# Substitutions in a nanobody directed at a DUF695 domain-containing protein

The target was a DUF695 domain-containing protein from Sphingomonadales.

Target sequence: MGLHGPSLSRYRSGMPSSADRALYSNLVIIRWQYADANAGALPDDDTLERMTEFEDAVLEAADHEKYWGSGVAVLTENGVREWRFYTPDTSEFMDNFNRVLADKDAYPIDFQVFDDPEWIALAELQSAQSDGDGDDEDI

Starting nanobody, numbered sequentially along the chain: QLQLVESGGGLVQAGGSMRLSCAASGSISNYMMGWHRQAPGKQRELVAAILGEWTGYDDSVKGRFTISRDNTKNTVYLQMNSLKVEDTAVYYCARLLNPEASARYWGQGTQVTVSS

Computed backbone of the complex, before any changes:
């Protein structure tokens, strides 16, 4: 089992209770396009350094504070790196996200939000794996 | 590609109100959208942003301006109350990359002129 080509996937292997999922019902997707969609390349070192700075700041704060966001996936494929969070409140998420990054330069990220009270999006990542946890299986 | 068309600008007296509209050619419901403005001789600056139920505002407009959206019409609004002469600018609708003012798509802009 492994990743196909230059793609990386990390995602939560388990599921919280149905009550916790219903509480954290908003899926926030943050995307950083670092190359054209047909590129097979991973981020270069300079881009990866900036992504690591961003990721460390946001995921560490979310993990320590817990109430505004739960990071569940980091997906890298087709010239895009994507971070997925579930949150009980999009407004609390954005306010705390902005606070955490207030002293940093802007990152080239895009935001999407979806209502996902059953955590279907995470379940789909987990089910695409044939036998293991945490990694996507391909060809 | 996404096209954004602003409307609703014009001349208004200080203390008055005005509502801007931004019609999008495609779905915007899941994306961060916002309004920027550019006064003569100044840099374009973020005024307001919206993502889902989150809204953010520049300090100079907090309490006076309200951003909202109607997802069934693919339209973003900016309600501007208690207008001041310094609000005079061209207002642009945008799909934002981040809350600090970067944008991927811009409209052509609509002029707002506030007279004393």
């Amino acid at each position: 089992m492994g990743l196909h080509g230059p793609s990386l996937s990390r995602y939560r292997s388990g599921m919280p209770s149905s009550a916790d999922r219903a509480l954290y019902s908003n899926l926030v997707i943050i995307r950083w396009q670092y190359a054209d969609a047909n590129a097979g390349a991973l981020p270069d070192d300079d881009t990866l350094e900036r992504m690591t700075e961003f990721e460390d700041a946001v995921l560490e704060a979310a993990d320590h504070e817990k109430y505004w966001g739960s990071g569940v996936a980091v997906l890298t494929e087709n010239g895009v790196r994507e971070w997925r969070f579930y949150t009980p409140d999009t407004s609390e998420f954005m306010d705390n996200f902005n606070r955490v990054l207030a002293d940093k330069d802007a990152y080239p990220i895009d935001f999407q939000v979806f209502d996902d009270p059953e955590w279907i999006a995470l379940a789909e990542l987990q089910s695409a794996q044939s036998d293991g946890d945490g990694d996507d299986e391909d060809i | 590609q996404l096209q954004l068309v602003e409307s609703g600008g014009g001349l208004v007296q200080a203390g008055g109100s005005m509502r801007l509209s931004c019609a999008a050619s495609g779905s915007i419901s899941n994306y961060m959208m916002g309004w920027h403005r550019q006064a003569p001789g100044k840099q374009r600056e973020l005024v307001a942003a919206i993502l889902g139920e989150w809204t953010g505002y520049d300090d100079s407009v907090k309490g006076r301006f309200t951003i909202s959206r109607d997802n069934t019409k693919n339209t973003v609004y900016l309600q501007m109350n208690s207008l001041k002469v310094e609000d005079t600018a061209v207002y642009y609708c945008a799909r934002l990359l981040n809350p600090e003012a970067s944008a991927r798509y811009w409209g052509q802009g609509t002029q707002v002129t506030v007279s004393s």

All structures and changes in binding reported here were computed, not measured.

(1) The first step combined Y31R in CDR1 with W54R in CDR2. Binder Y31 had rested on target Q112, while W54 had covered target T90, S91 and M94 and hydrogen-bonded to D95. The pair rendered the binder less sticky in the prediction, and the starting design was kept. No reliable complex emerged, so the loss of aromatic packing at either site was only a possible cause.

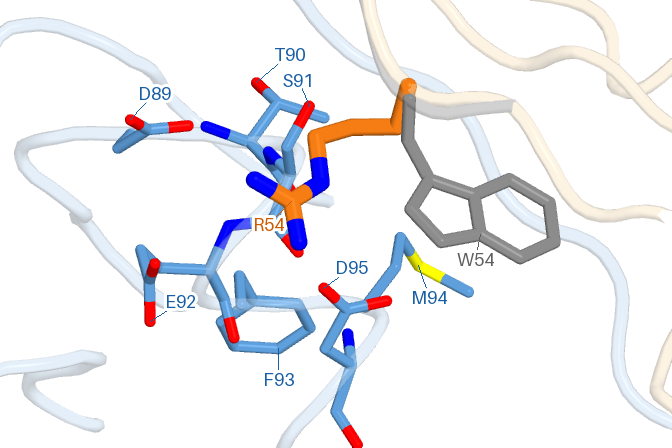
W54R overlaid on the earlier pose near target T90, S91, M94 and D95, with the old side chain gray, the new one orange and target residues blue. Each close-up shows one of several predicted models, with close polar atoms joined by dashes; the discussion ignores those that don't recur across predictions.

(2) E53N and E100R came next. Binder E53 had hydrogen-bonded through its backbone to target S91 but lay near the like-charged D89; E100, in CDR3, had grazed target A106. With both introduced, predicted binding improved greatly, and this variant became the current lead. N53 hydrogen-bonded to target D89 and the S91 backbone, and R100 to the backbone of target L101 and K104, although binder R95 lost its salt bridge to target D110. Removing two carboxylates facing an acidic target probably helped, but their shares could not be separated.

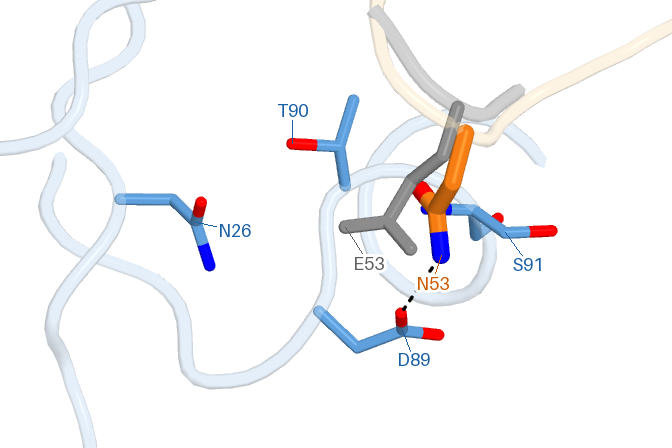
E53N beside target D89, T90 and S91.

(3) N98L replaced a CDR3 asparagine that had hydrogen-bonded to the backbone of target I109 and touched F111. Predicted affinity afterwards was sharply reduced. The binder could not be placed with confidence, perhaps because a leucine side chain offers exposed backbone no hydrogen bond.

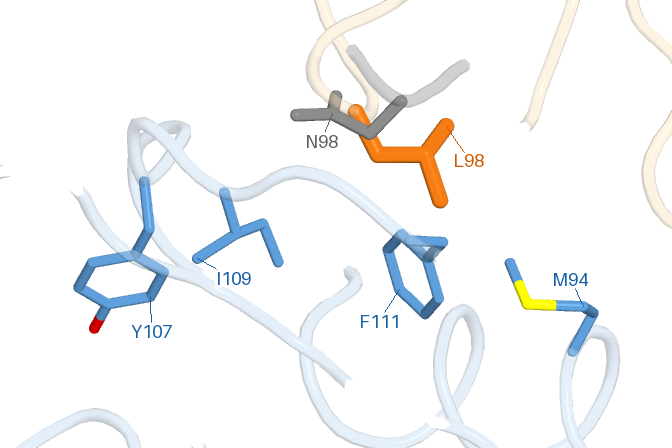
Binder N98L near target Y107, I109 and F111.

(4) N98W changed the same asparagine, alongside S102G at a CDR3 position without stable target contact. Together they made the modelled binder stickier, and both were carried forward. W98 lay against target F97, L101, A106, I109 and F111, hydrogen-bonded to target N98 and paired backbones with I109. Binder R104 gained a hydrogen bond to target Q33, while R100 lost its two. Either the added burial or glycine's conformational freedom could have produced the gain.

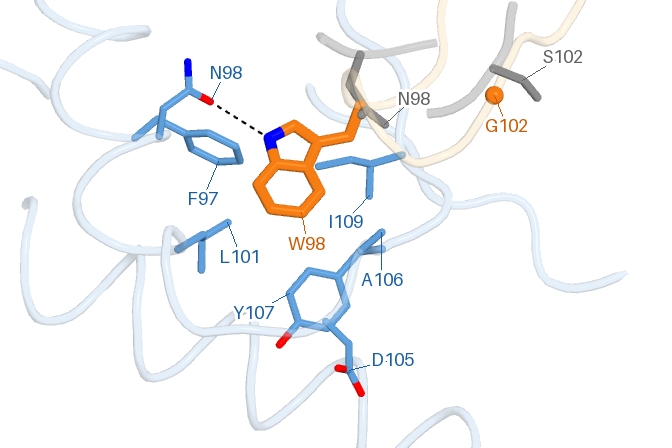
Binder N98W and S102G with target F97, N98, L101, A106 and I109.

(5) N30L altered a CDR1 residue that had paired backbones with target V113 and leaned on F114. When it entered the current lead, predicted binding held steady, and the change was not retained. L30 kept both contacts, suggesting that this strand pairing depended little on the side chain.

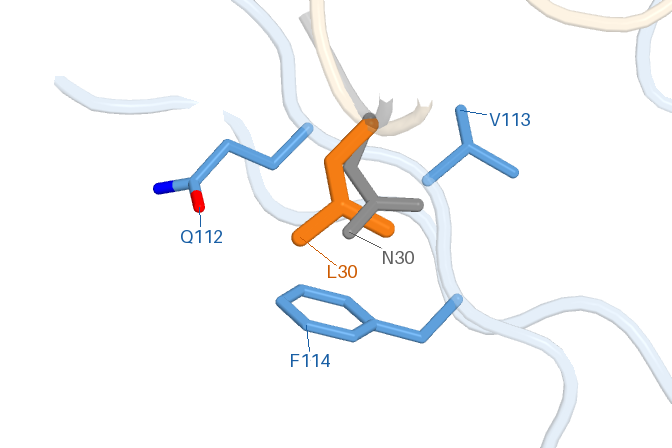
N30L alongside target Q112, V113 and F114.

(6) L97I was paired with R100Y. Binder L97 had contacted target I109 and D110, whereas R100 only brushed target A102, K104 and A106. Computed affinity after these changes was reduced. I97 kept D110 but lost I109, and Y100 hydrogen-bonded to target N98. Isoleucine's branching near the backbone may have fitted poorly, though neither change was isolated.

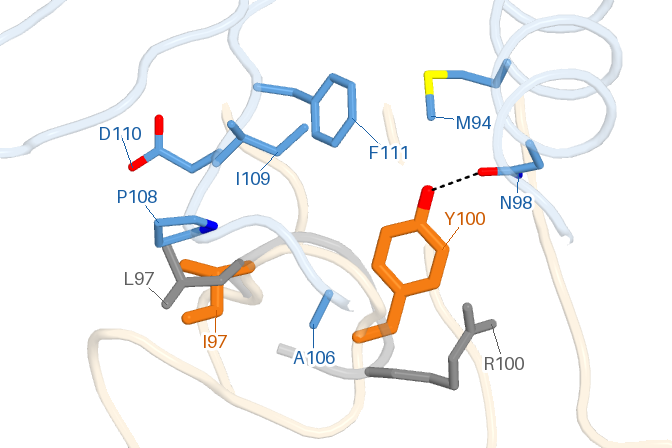
L97I and R100Y with target N98, I109 and D110.

(7) W54L and R100W replaced the tryptophan on the target's T90–D95 helix and the lightly engaged arginine. They left the binder far less sticky by prediction. No dependable pose was found; plausibly, leucine could supply neither the indole's broad face nor its hydrogen bond, although W100 may also have interfered.

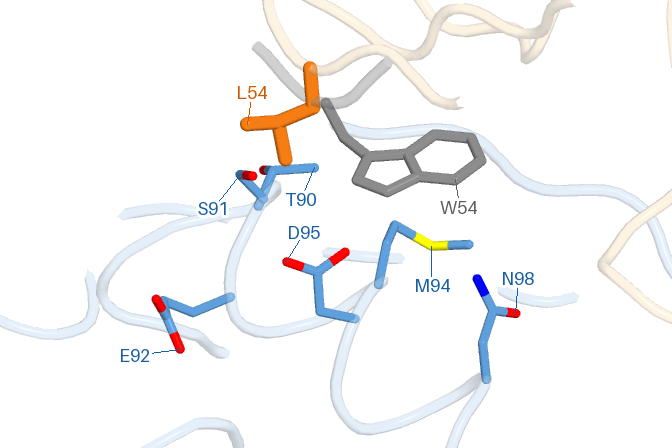
W54L overlaid on the earlier pose near target T90, S91, M94 and D95.

(8) N53Y exchanged the amide that had bonded to target D89 and the S91 backbone for an aromatic ring. On its introduction, expected binding declined. Y53 made neither bond and merely skimmed S91, implying that the start of this helix suited a short polar group.

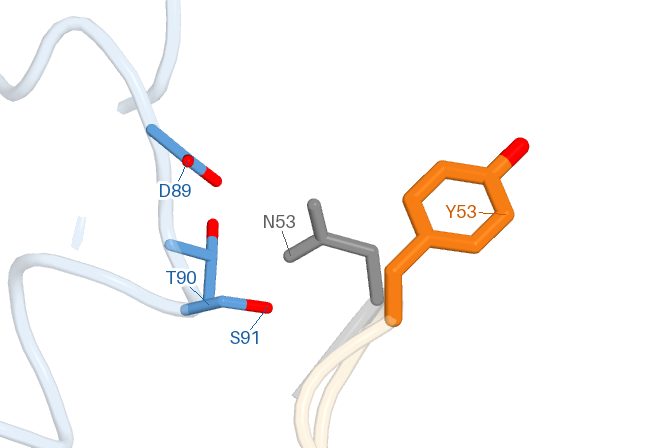
N53Y beside target D89, T90 and S91.

(9) G52L added a side chain to a CDR2 position that had scarcely reached target V113. Predicted affinity was essentially unchanged, and glycine stayed. L52 settled against target T90 and V113, but binder W54 lost its contact with T90 and N30 its contact with F114, so gains and losses may have cancelled.

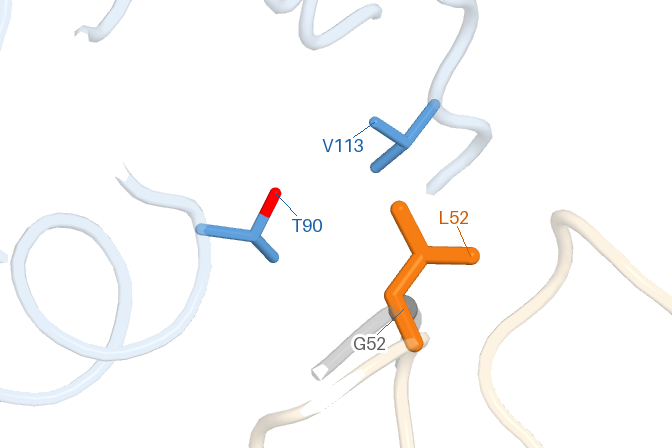
G52L with target T90 and V113.

(10) W54S and R100Y changed the residues lying on the target helix and near target A106, respectively. This step rendered the modelled binder much less sticky. The pose shifted: S54 now met target F114 and D115, Y100 met target I29, R31, E82 and Q112, and binder N53 lost its hydrogen bonds. The movement was consistent with W54 anchoring CDR2, although Y100 could have contributed.

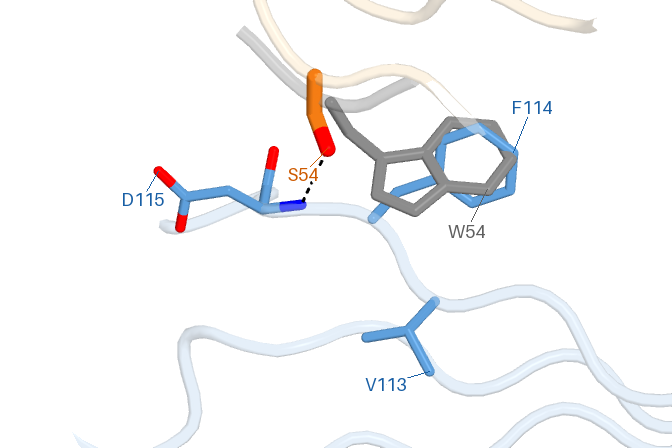
W54S near target V113, F114 and D115, with the old binder overlaid on the new pose.

(11) N53D was combined with A101L. Binder N53 had bonded to target D89 and S91, and A101 had lightly touched target A106, Y107 and P108. With these in the current lead, predicted binding declined steeply. The new leucine packed against those three loop residues, but D53 had only a backbone hydrogen bond to S91. Returning a negative charge to the vicinity of D89 was the likelier cause, though it was not tested alone.

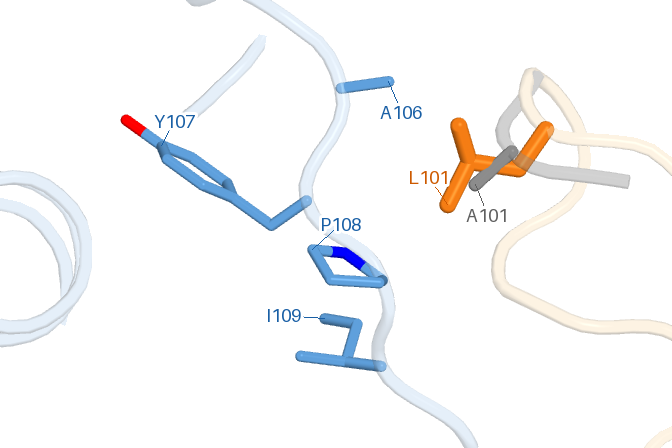
Binder A101L beside target A106, Y107 and P108.

(12) W98Q and R104E replaced the tryptophan lying among target F97, L101, A106, I109 and F111 and the arginine bonded to target Q33. Computed affinity fell. Q98 hydrogen-bonded to the backbone of target Y107 and I109 but packed only against I109, while E104 sat near target D110. Lost packing, charge repulsion or both could have been responsible.

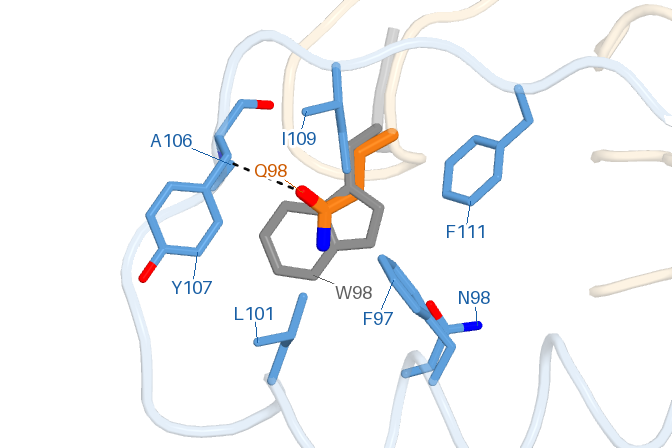
W98Q among target F97, L101, Y107, I109 and F111.

(13) G52L and L97I were tried together, at the glycine near target V113 and the leucine on target I109 and D110. They made the binder far less sticky in the prediction. L52 again met target T90 and V113, while I97 touched target P108 and I109 and left D110. Since G52L alone had been neutral, L97I appeared responsible, by itself or in combination.

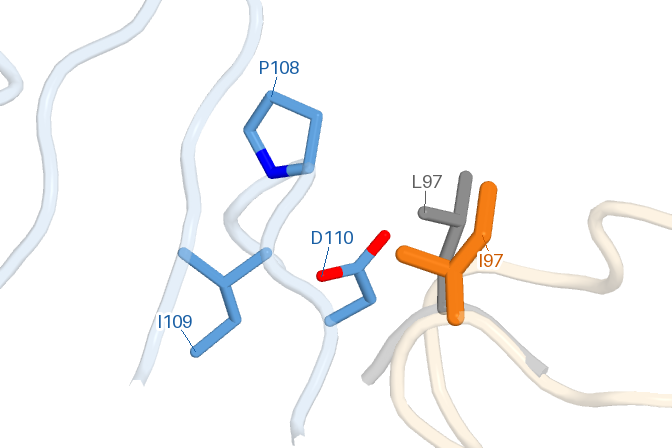
L97I alongside target P108, I109 and D110.

(14) L51M accompanied W98N. Binder L51 had contacted target T90, M94, F111 and V113, and W98 the hydrophobic patch around target I109. When both were introduced, modelled binding held about steady, and the current lead stood. M51 lost T90. Binder N98 bonded to the backbone of target Y107 and I109, and R100 regained its bonds to target L101 and K104, possibly offsetting the reduced packing.

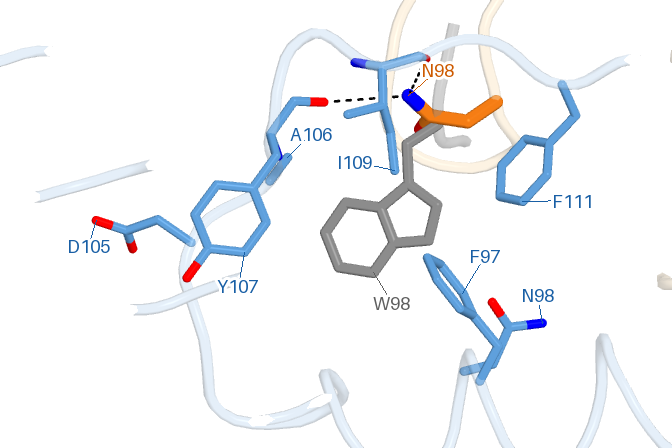
W98N near target Y107, I109 and F111.

(15) L97S and W98N changed adjacent residues that had together covered target I109, D110 and F111. Expected affinity was greatly reduced. Binder N98 and R100 hydrogen-bonded as in the previous step, but S97 hardly reached the target. Serine was probably too small and polar to stand in for leucine.

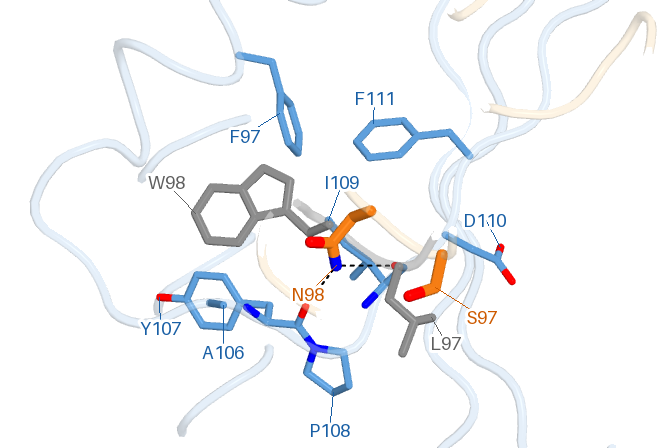
W98N and L97S with target Y107, I109, D110 and F111.

(16) W98N was made alone, withdrawing the indole from the patch around target I109. It rendered the binder stickier by prediction and gave a new current lead. Binder N98 bonded to the backbone of target Y107 and I109 and touched F111, while R100 again bonded to target L101 and K104. These polar contacts apparently outweighed the tryptophan's packing. By comparison, L51M and L97S had probably been costly in steps 14 and 15. The gain in step 4 now pointed to S102G, which no direct contact explained.

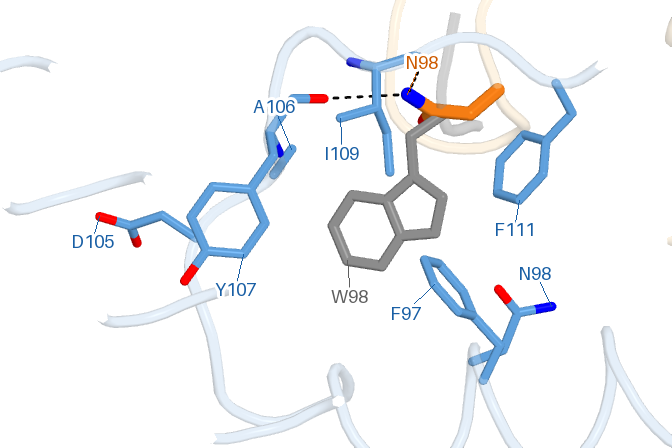
W98N among target F97, A106, Y107, I109 and F111.

(17) W54Y put a smaller aromatic where tryptophan had covered target T90, S91 and M94 and bonded to D95. Once it was introduced, predicted binding declined sharply, and tryptophan was kept. No trustworthy complex was obtained, suggesting that the site required the indole's particular size and hydrogen-bond geometry.

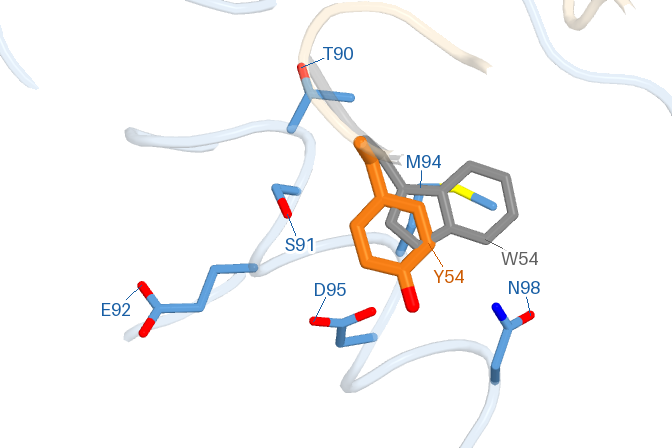
W54Y overlaid on the earlier pose near target T90, S91, M94 and D95.

The best design overall came from step 16. It differed from the start by E53N, E100R and S102G, had a confidently modelled interface and was predicted to bind far better.

Final sequence: QLQLVESGGGLVQAGGSMRLSCAASGSISNYMMGWHRQAPGKQRELVAAILGNWTGYDDSVKGRFTISRDNTKNTVYLQMNSLKVEDTAVYYCARLLNPRAGARYWGQGTQVTVSS

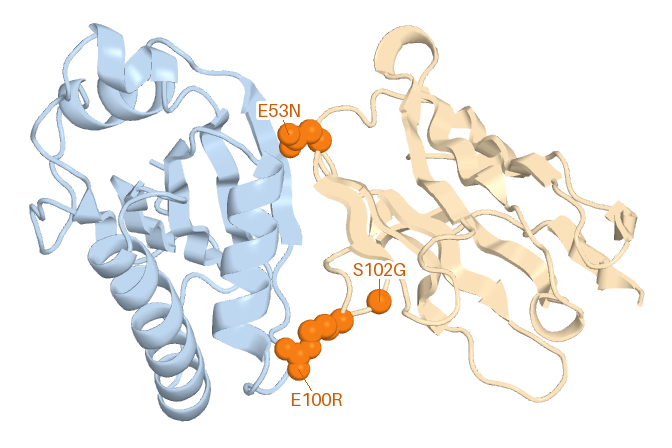
The final complex, with the target pale blue, the binder pale orange and side chains differing from the start as orange spheres.

Against the target helix beginning at T90, the predictions favored tryptophan at binder position 54, a neutral amide at 53 to pair with target D89, and leucine at 51 to span target M94, F111 and V113. Along the target strand, they favored leucine at binder position 97 and backbone pairing at 30, where asparagine and leucine served equally; binder Y31 and M32 rested on target Q112 and F111. At the target's L101–I109 stretch, they favored side chains that hydrogen-bond to backbone, namely binder N98 and R100, although the arginine was never tested alone. Glycine was preferred at binder position 102, possibly for loop shape.

The predictions disfavored every variant that replaced binder W54 or L97, along with tyrosine at 53, leucine at 98 and variants placing acidic side chains near target D89 or D110. Extra hydrophobic bulk at 52 or 98 added contacts without improving predicted binding.